# Shaping a minibinder around a phenylalanine

A phenylalanine sat at the centre of this binding site, with side chains from two binder helices gathered around its ring. It belonged to the MI domain of MA3 domain-containing translation regulatory factor 3 from Arabidopsis thaliana, the target of a 76-residue minibinder. All structures here were modelled, so read every effect on binding as a prediction.

Target sequence: DAKDKISNLLEEYESSGLVSEACKCIHELGMPFFNHEVVKKALVMGMEKKKDKMMLDLLQESFSEGLITTNQMTKGFTRVKDGLEDLALDIPNAKEKFNDYVEYGKKNGWVSSSFLTSLTE

Starting binder: NSKEKEEILRFLAENMDVILRLMREYQAQGKSSDQIIEIVKGQIVQYMEFERGEKFSKDLKKFLKRQLKKILKALQ

The predicted pose of the binder on its target:
């Protein structure tokens, strides 16, 4: 299914490190309305595998090419935020890492400067 | 029904940036208006049926197609 295809794409990218090829693969999937799932999975994989820079580089390239929009970035970041308590059970410093990701996203225009970094309702 | 049509309209408004980018990209590739509409409709139906857990009726697909035609015409 769509989520499995995205997971496989990101695992291949983790192994290859080829950002441009990964962006081509995201585009060629032909599922552009699922791109917030790419954002979510890339952020989570970056945390889990200590590949922060690699995954942020992919998101930045995809954003700069117009492949992933600000709305999709926000949705993906929000999905990670909503599940952050569960991630923290398995990933040391998940909340700190997520805050760093949000600041990176604000700096690069992926998300609004007012994006909430903590789970507040 | 009118609730489902409102859901489609909300989706289109929330995803207008993606839709316009796709339409411009397909135009640049030389695709016809009919091709563009069918491709984008298929991509939207795929996603929305996944989120809903159920298939769109023929009437809803026709409604969606009509909206996409309006969007593409406004882009040109």
């Amino acid at each position: 299914d769509a989520k499995d295809k995205i997971s496989n794409l990101l695992e291949e990218y983790e192994s290859s490190g080829l950002v441009s090829e990964a962006c081509k693969c995201i585009h060629e999937l032909g599922m552009p309305f699922f791109n917030h799932e790419v954002v979510k999975k890339a952020l989570v994989m970056g945390m889990e595998k200590k590949k922060d820079k690699m995954m942020l580089d992919l998101l930045q390239e995809s954003f700069s090419e117009g492949l992933i929009t600000t709305n999709q970035m926000t949705k993906g970041f929000t999905r990670v935020k909503d599940g952050l308590e569960d991630l923290a059970l398995d990933i040391p410093n998940a909340k700190e890492k997520f805050n760093d990701y949000v600041e990176y996203g604000k700096k690069n225009g992926w998300v609004s400067s007012s994006f909430l970094t903590s789970l507040t309702e | 029904n009118s609730k489902e049509k409102e859901e489609i309209l909300r989706f289109l408004a929330e995803n207008m940036d993606v839709i316009l980018r796709l339409m411009r990209e397909y135009q640049a590739q030389g695709k016809s208006s009919d091709q563009i509409i069918e491709i984008v409709k298929g991509q939207i139906v795929q996603y929305m049926e996944f989120e809903r857990g159920e298939k769109f009726s023929k009437d809803l697909k026709k409604f969606l197609k009509r909206q996409l035609k309006k969007i593409l015409k406004a882009l040109q």

That phenylalanine, target F33, was surrounded by binder F11, N15, V18, I19 and L22 from helix 1 and Q43, I44 and Y47 from helix 2. Each design was made from the best one so far, called the parent.

Design 1. Relative to the parent, D17L weakened the predicted interaction with the target. The aspartate in helix 1 had hydrogen-bonded to target T69 and N71, whereas leucine found no lasting contact. A nonpolar side chain probably had little to offer this polar patch, and D17 stayed.

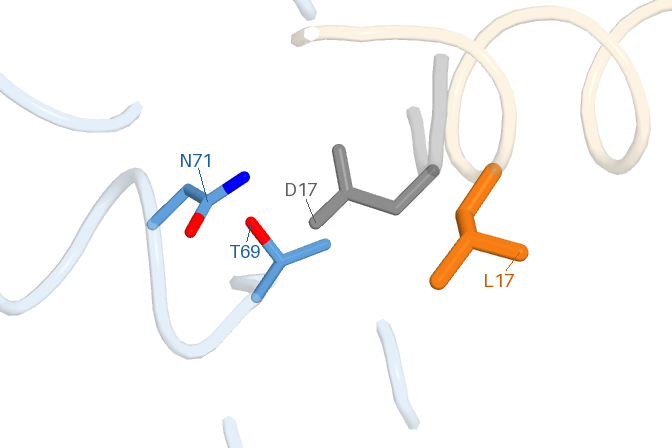
D17L beside target T69 and N71, with the old side chain in gray, the new one in orange and target residues in blue. The close-ups each come from a single predicted structure, whose polar contacts are dashed; the text follows the consensus of the predictions, so the two can differ.

Design 2. The variant with R21W, E25S and Q43V was predicted to be a far worse binder than the parent. Binder R21 had hydrogen-bonded to the backbone of target G66 and L67, binder E25 had bonded to target H27, and binder Q43 had rested against target P32 and F33. The variant could not be placed reliably on the target, leaving its contacts uncertain, and all three changes were dropped.

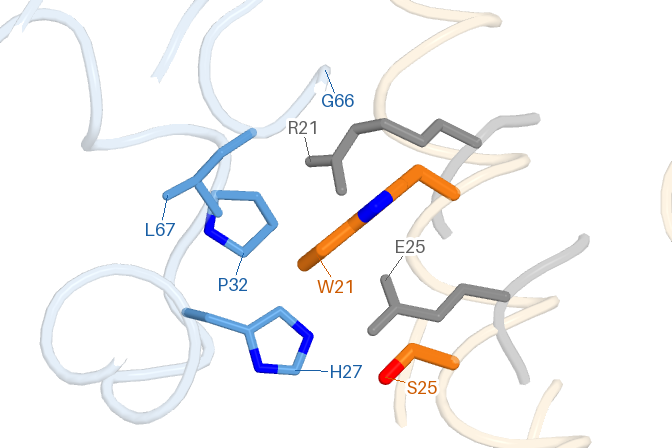
R21W and E25S with target H27, P32, G66 and L67.

Design 3. The form with K3P and Q43H performed on a par with the parent in the model. Binder position 3 made no stable contact either way. In helix 2, histidine kept the packing against target P32 and F33 and added a hydrogen bond to the backbone of target G30. Losses elsewhere, including the bond from binder Y47 to target K75, may have offset that gain. Neither change was kept.

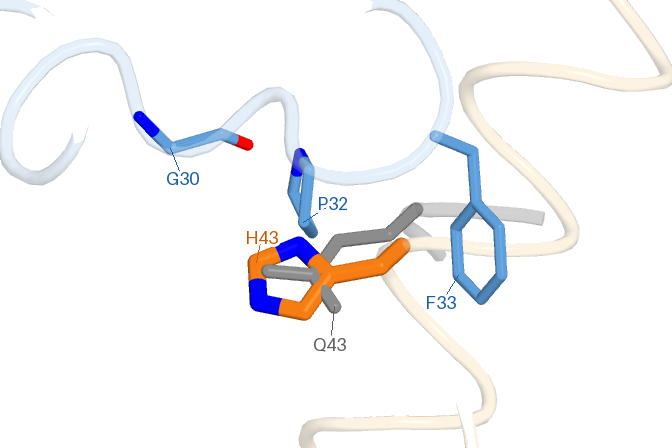
Q43H with target G30, P32 and F33.

Design 4. The variant with S2T and F50H was predicted to perform better than the parent. Binder position 2 stayed out of the interface, while histidine in helix 2 lay against target K3 and F34, as phenylalanine had. A more polar ring may suit a spot beside lysine, but the contacts did not explain the gain, and neither change was tested alone. This became the parent.

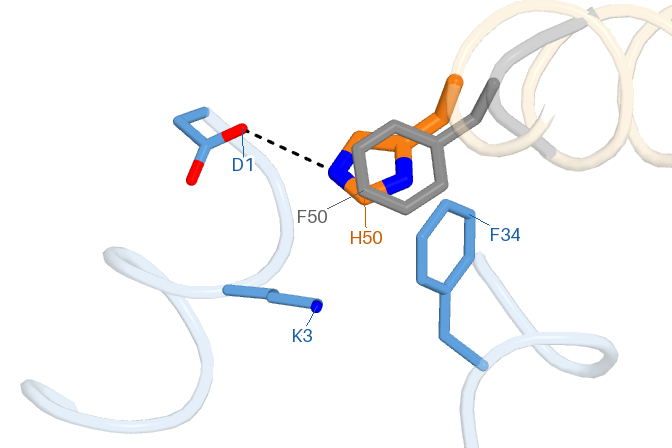
F50H with target D1, K3 and F34.

Design 5. Q46F made the computed interaction stronger than the parent's. Both side chains reached from helix 2 to target M31 and F34. An aromatic ring plausibly made a better partner for those hydrophobic residues than glutamine's amide, and the change was carried forward.

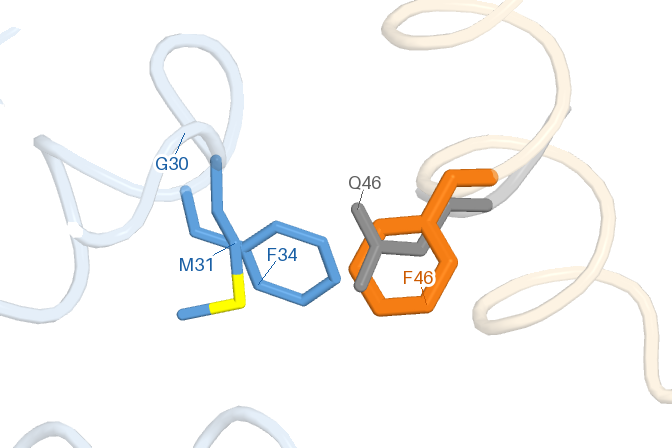
Q46F with target G30, M31 and F34.

Design 6. The R21D variant was expected to be about as good a binder as the parent. The short aspartate gave up arginine's hydrogen bond to the backbone of target G66 and only grazed target T69, while the backbone of binder E14 gained a bond to target N71. The arginine's bond therefore seemed dispensable, though the parent was retained.

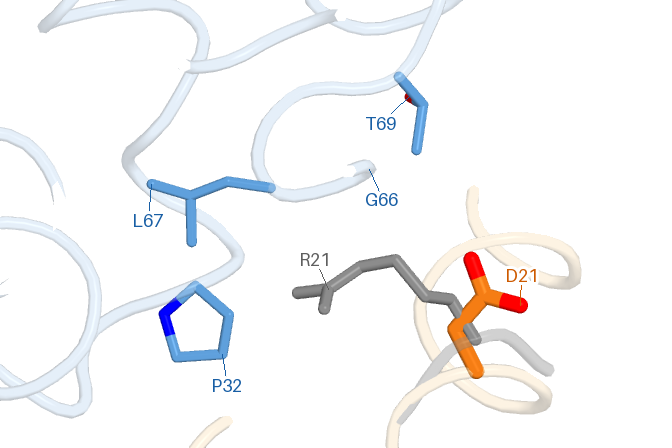
R21D with target P32, G66, L67 and T69.

Design 7. The form combining V18R, I44W and F46G performed far worse than the parent in the prediction. Binder V18 and I44 had both touched target F33, and binder F46 had covered target M31 and F34. Crowding the central ring while stripping a nearby side chain may have spoiled the fit, but the new placement was too uncertain to tell. The design was set aside.

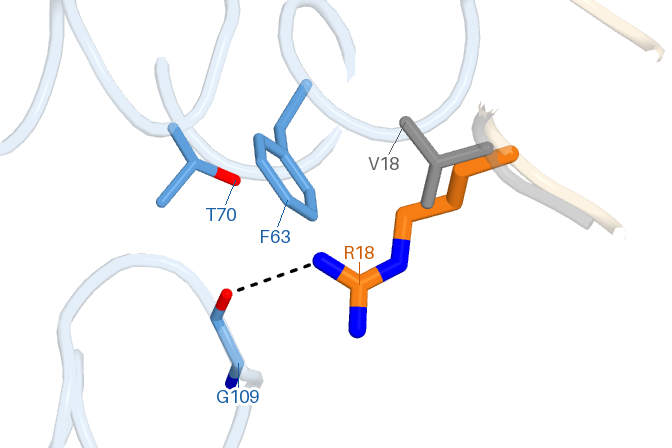
V18R with target F63, T70 and G109, the old binder overlaid on the new pose.

Design 8. With N15L, D17L and V18Y, the modelled variant performed far worse than the parent. Binder position 15 still met target F33, but leucine at 17 lost the hydrogen bonds to target T69 and N71. Tyrosine at 18 added bonds to target N35 and the backbone of target P32. Those additions apparently could not make up for its bulk or the missing aspartate, and nothing was kept.

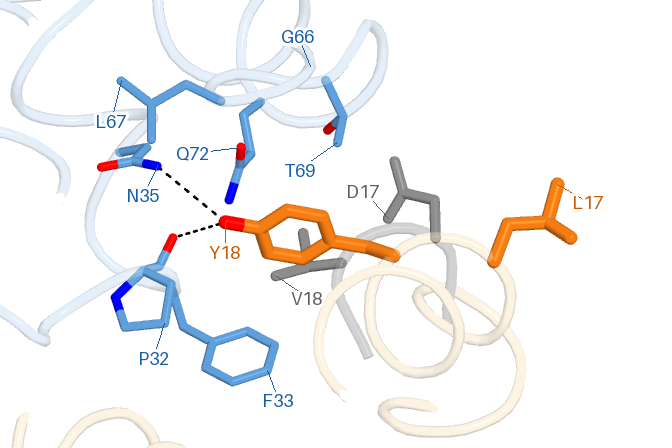
V18Y and D17L with target residues including P32, F33, N35, T69 and Q72.

Design 9. Together, D17L, V18S and H50W made the predicted interaction much weaker than the parent's. Leucine again lost the aspartate's bonds. Serine hydrogen-bonded to target Q72 but gave up valine's packing against target F33, and tryptophan lay against target K3 and F34 without the bond that histidine made to target D1 in this parent. Thinner packing around the central ring may have contributed, and the parent stood.

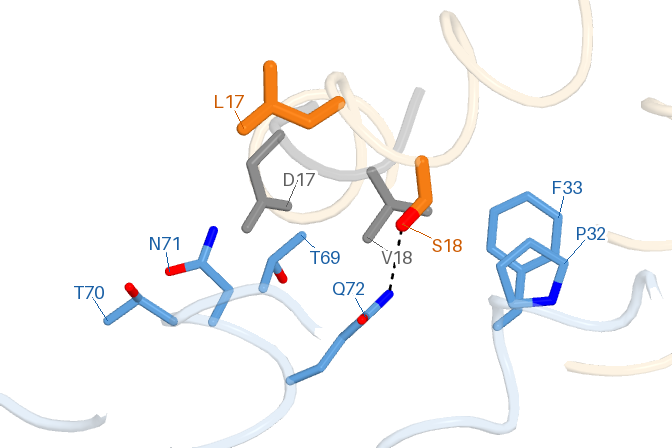
V18S and D17L with target residues including P32, F33, T69, N71 and Q72.

Design 10. The variant with E6Q, I44A and F46Q was computed to be a slightly better binder than the parent. Binder position 6 had no steady partner, alanine at 44 still touched target F33, and the restored glutamine at 46 still met target M31 and F34. Binder V18 also reached target P32, so perhaps the smaller side chains let the helices settle differently. No change could be credited alone, and all three entered the new parent.

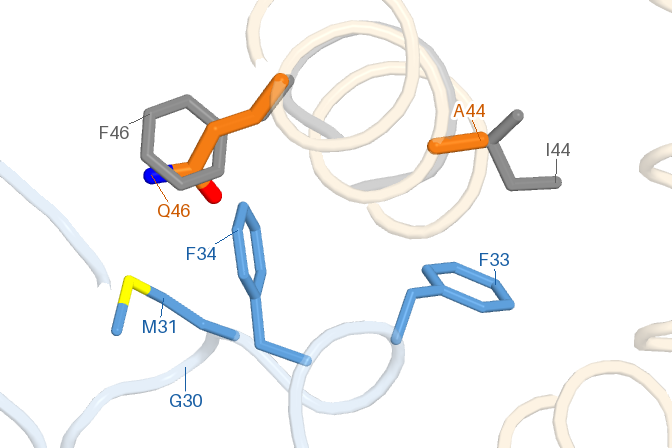
F46Q and I44A with target G30, M31, F33 and F34.

Design 11. The form carrying Q46E, D59A and K62R was predicted to perform on a par with the parent. Glutamate only brushed target G30, M31 and F34, and the two helix 3 positions stayed clear of the target. Looser packing at binder position 46 seemed tolerable, but the changes were not adopted.

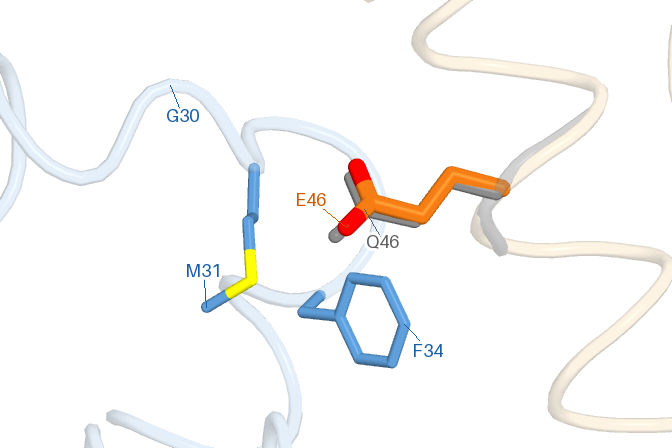
Q46E with target G30, M31 and F34.

Design 12. In the model, the variant with V18L, R21T and E25T performed about as well as the parent. Leucine preserved the packing against target F33 and Q72, while the threonines lost the hydrogen bonds to target G66 and H27. Binder D17 lost its bonds too, although new ones from binder E14 and N15 to target N71 may have compensated. The parent remained.

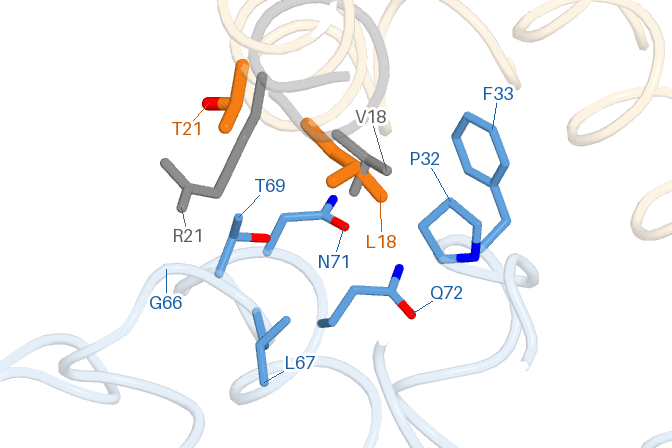
V18L and R21T with target residues including F33, G66, T69 and Q72.

Design 13. Relative to the parent, R21Y with V40M made the computed interaction far weaker. Tyrosine lay against target G66 without arginine's hydrogen bond, and position 40 in helix 2 hardly reached target F33 before or after. Binder V18 lost contact with target P32, and binder L22 with target F33, suggesting that the longer methionine disturbed nearby packing. The pair was discarded.

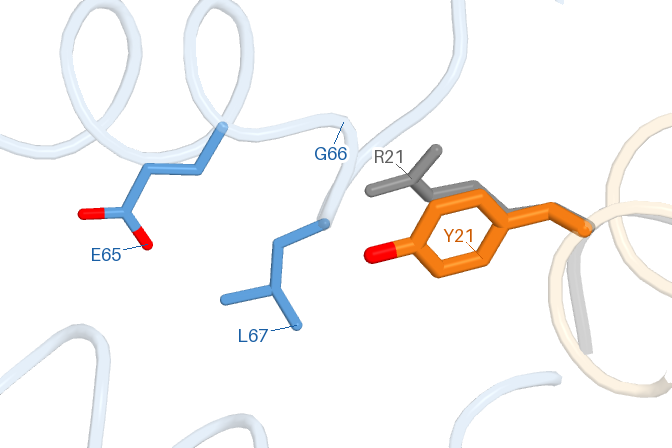
R21Y with target E65, G66 and L67.

Design 14. The variant with R21Y alone was predicted to be about as good a binder as the parent. Tyrosine again touched target G66 without a hydrogen bond, but binder V18 and L22 kept their packing. This pointed to V40M, at least alongside the tyrosine, as the liability in design 13. The parent was unchanged.

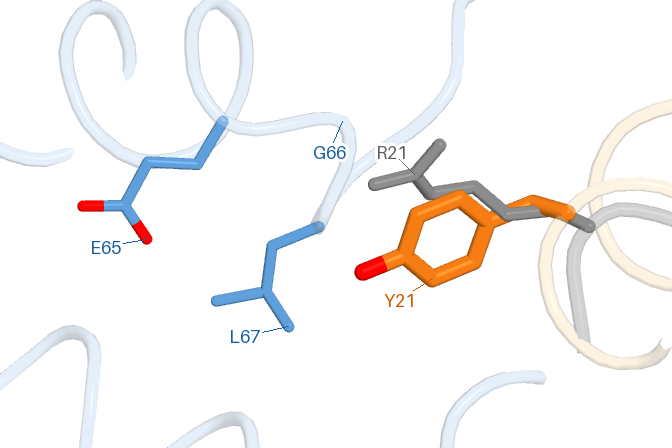
R21Y beside target E65, G66 and L67.

Design 15. The Y47M form was expected to perform far worse than the parent. Methionine still reached from helix 2 to target F33, F34 and H36, but lacked tyrosine's hydrogen bond to target K75. Design 3 had lost that bond without a net cost, so the aromatic ring probably mattered as well. Y47 stayed.

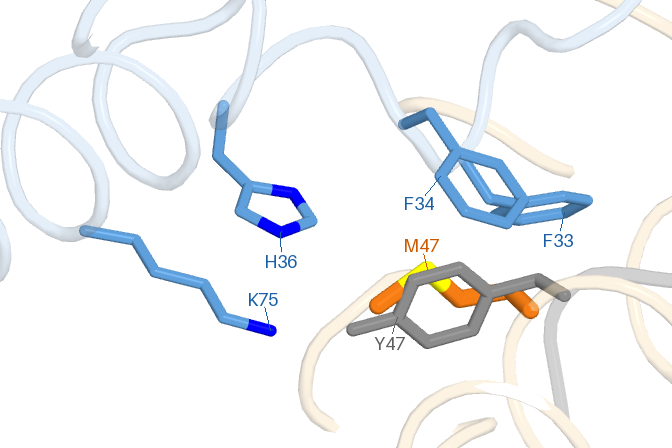
Y47M with target F33, F34, H36 and K75.

Design 10 was the best overall, with far better predicted binding than the start. It differed from the starting binder by S2T, E6Q, I44A and F50H.

Final binder: NTKEKQEILRFLAENMDVILRLMREYQAQGKSSDQIIEIVKGQAVQYMEHERGEKFSKDLKKFLKRQLKKILKALQ

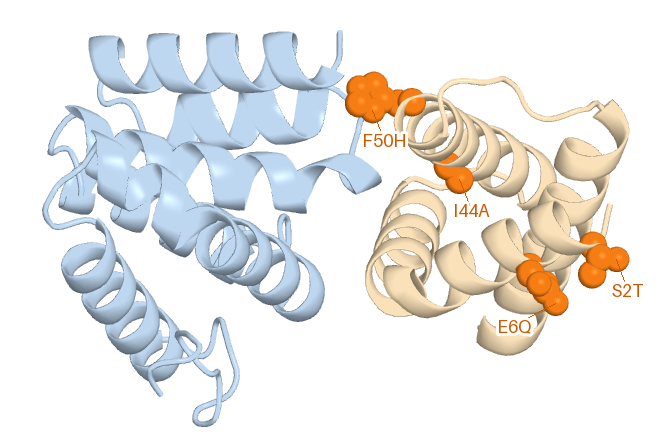
The final complex, with the target in pale blue, the binder in pale orange and side chains that differ from the start as orange spheres.

The predictions favored a snug, largely nonpolar cradle for target F33, formed by binder F11, N15, V18, I19, L22, Q43, A44 and Y47. Tyrosine was clearly preferred to methionine at 47. Valine or leucine suited position 18, and alanine or isoleucine suited 44. Around that core, the models favored aspartate at binder position 17, facing target T69 and N71, and the best design placed histidine at 50 beside target K3 and F34. Binder position 46 accepted phenylalanine or glutamine, and 21 tolerated varied side chains.

The predictions argued against leucine at binder position 17 and methionine at 47, and probably methionine at 40. Arginine, tyrosine or serine at 18, tryptophan at 44 and glycine at 46 also looked risky, although each was tried only alongside other changes.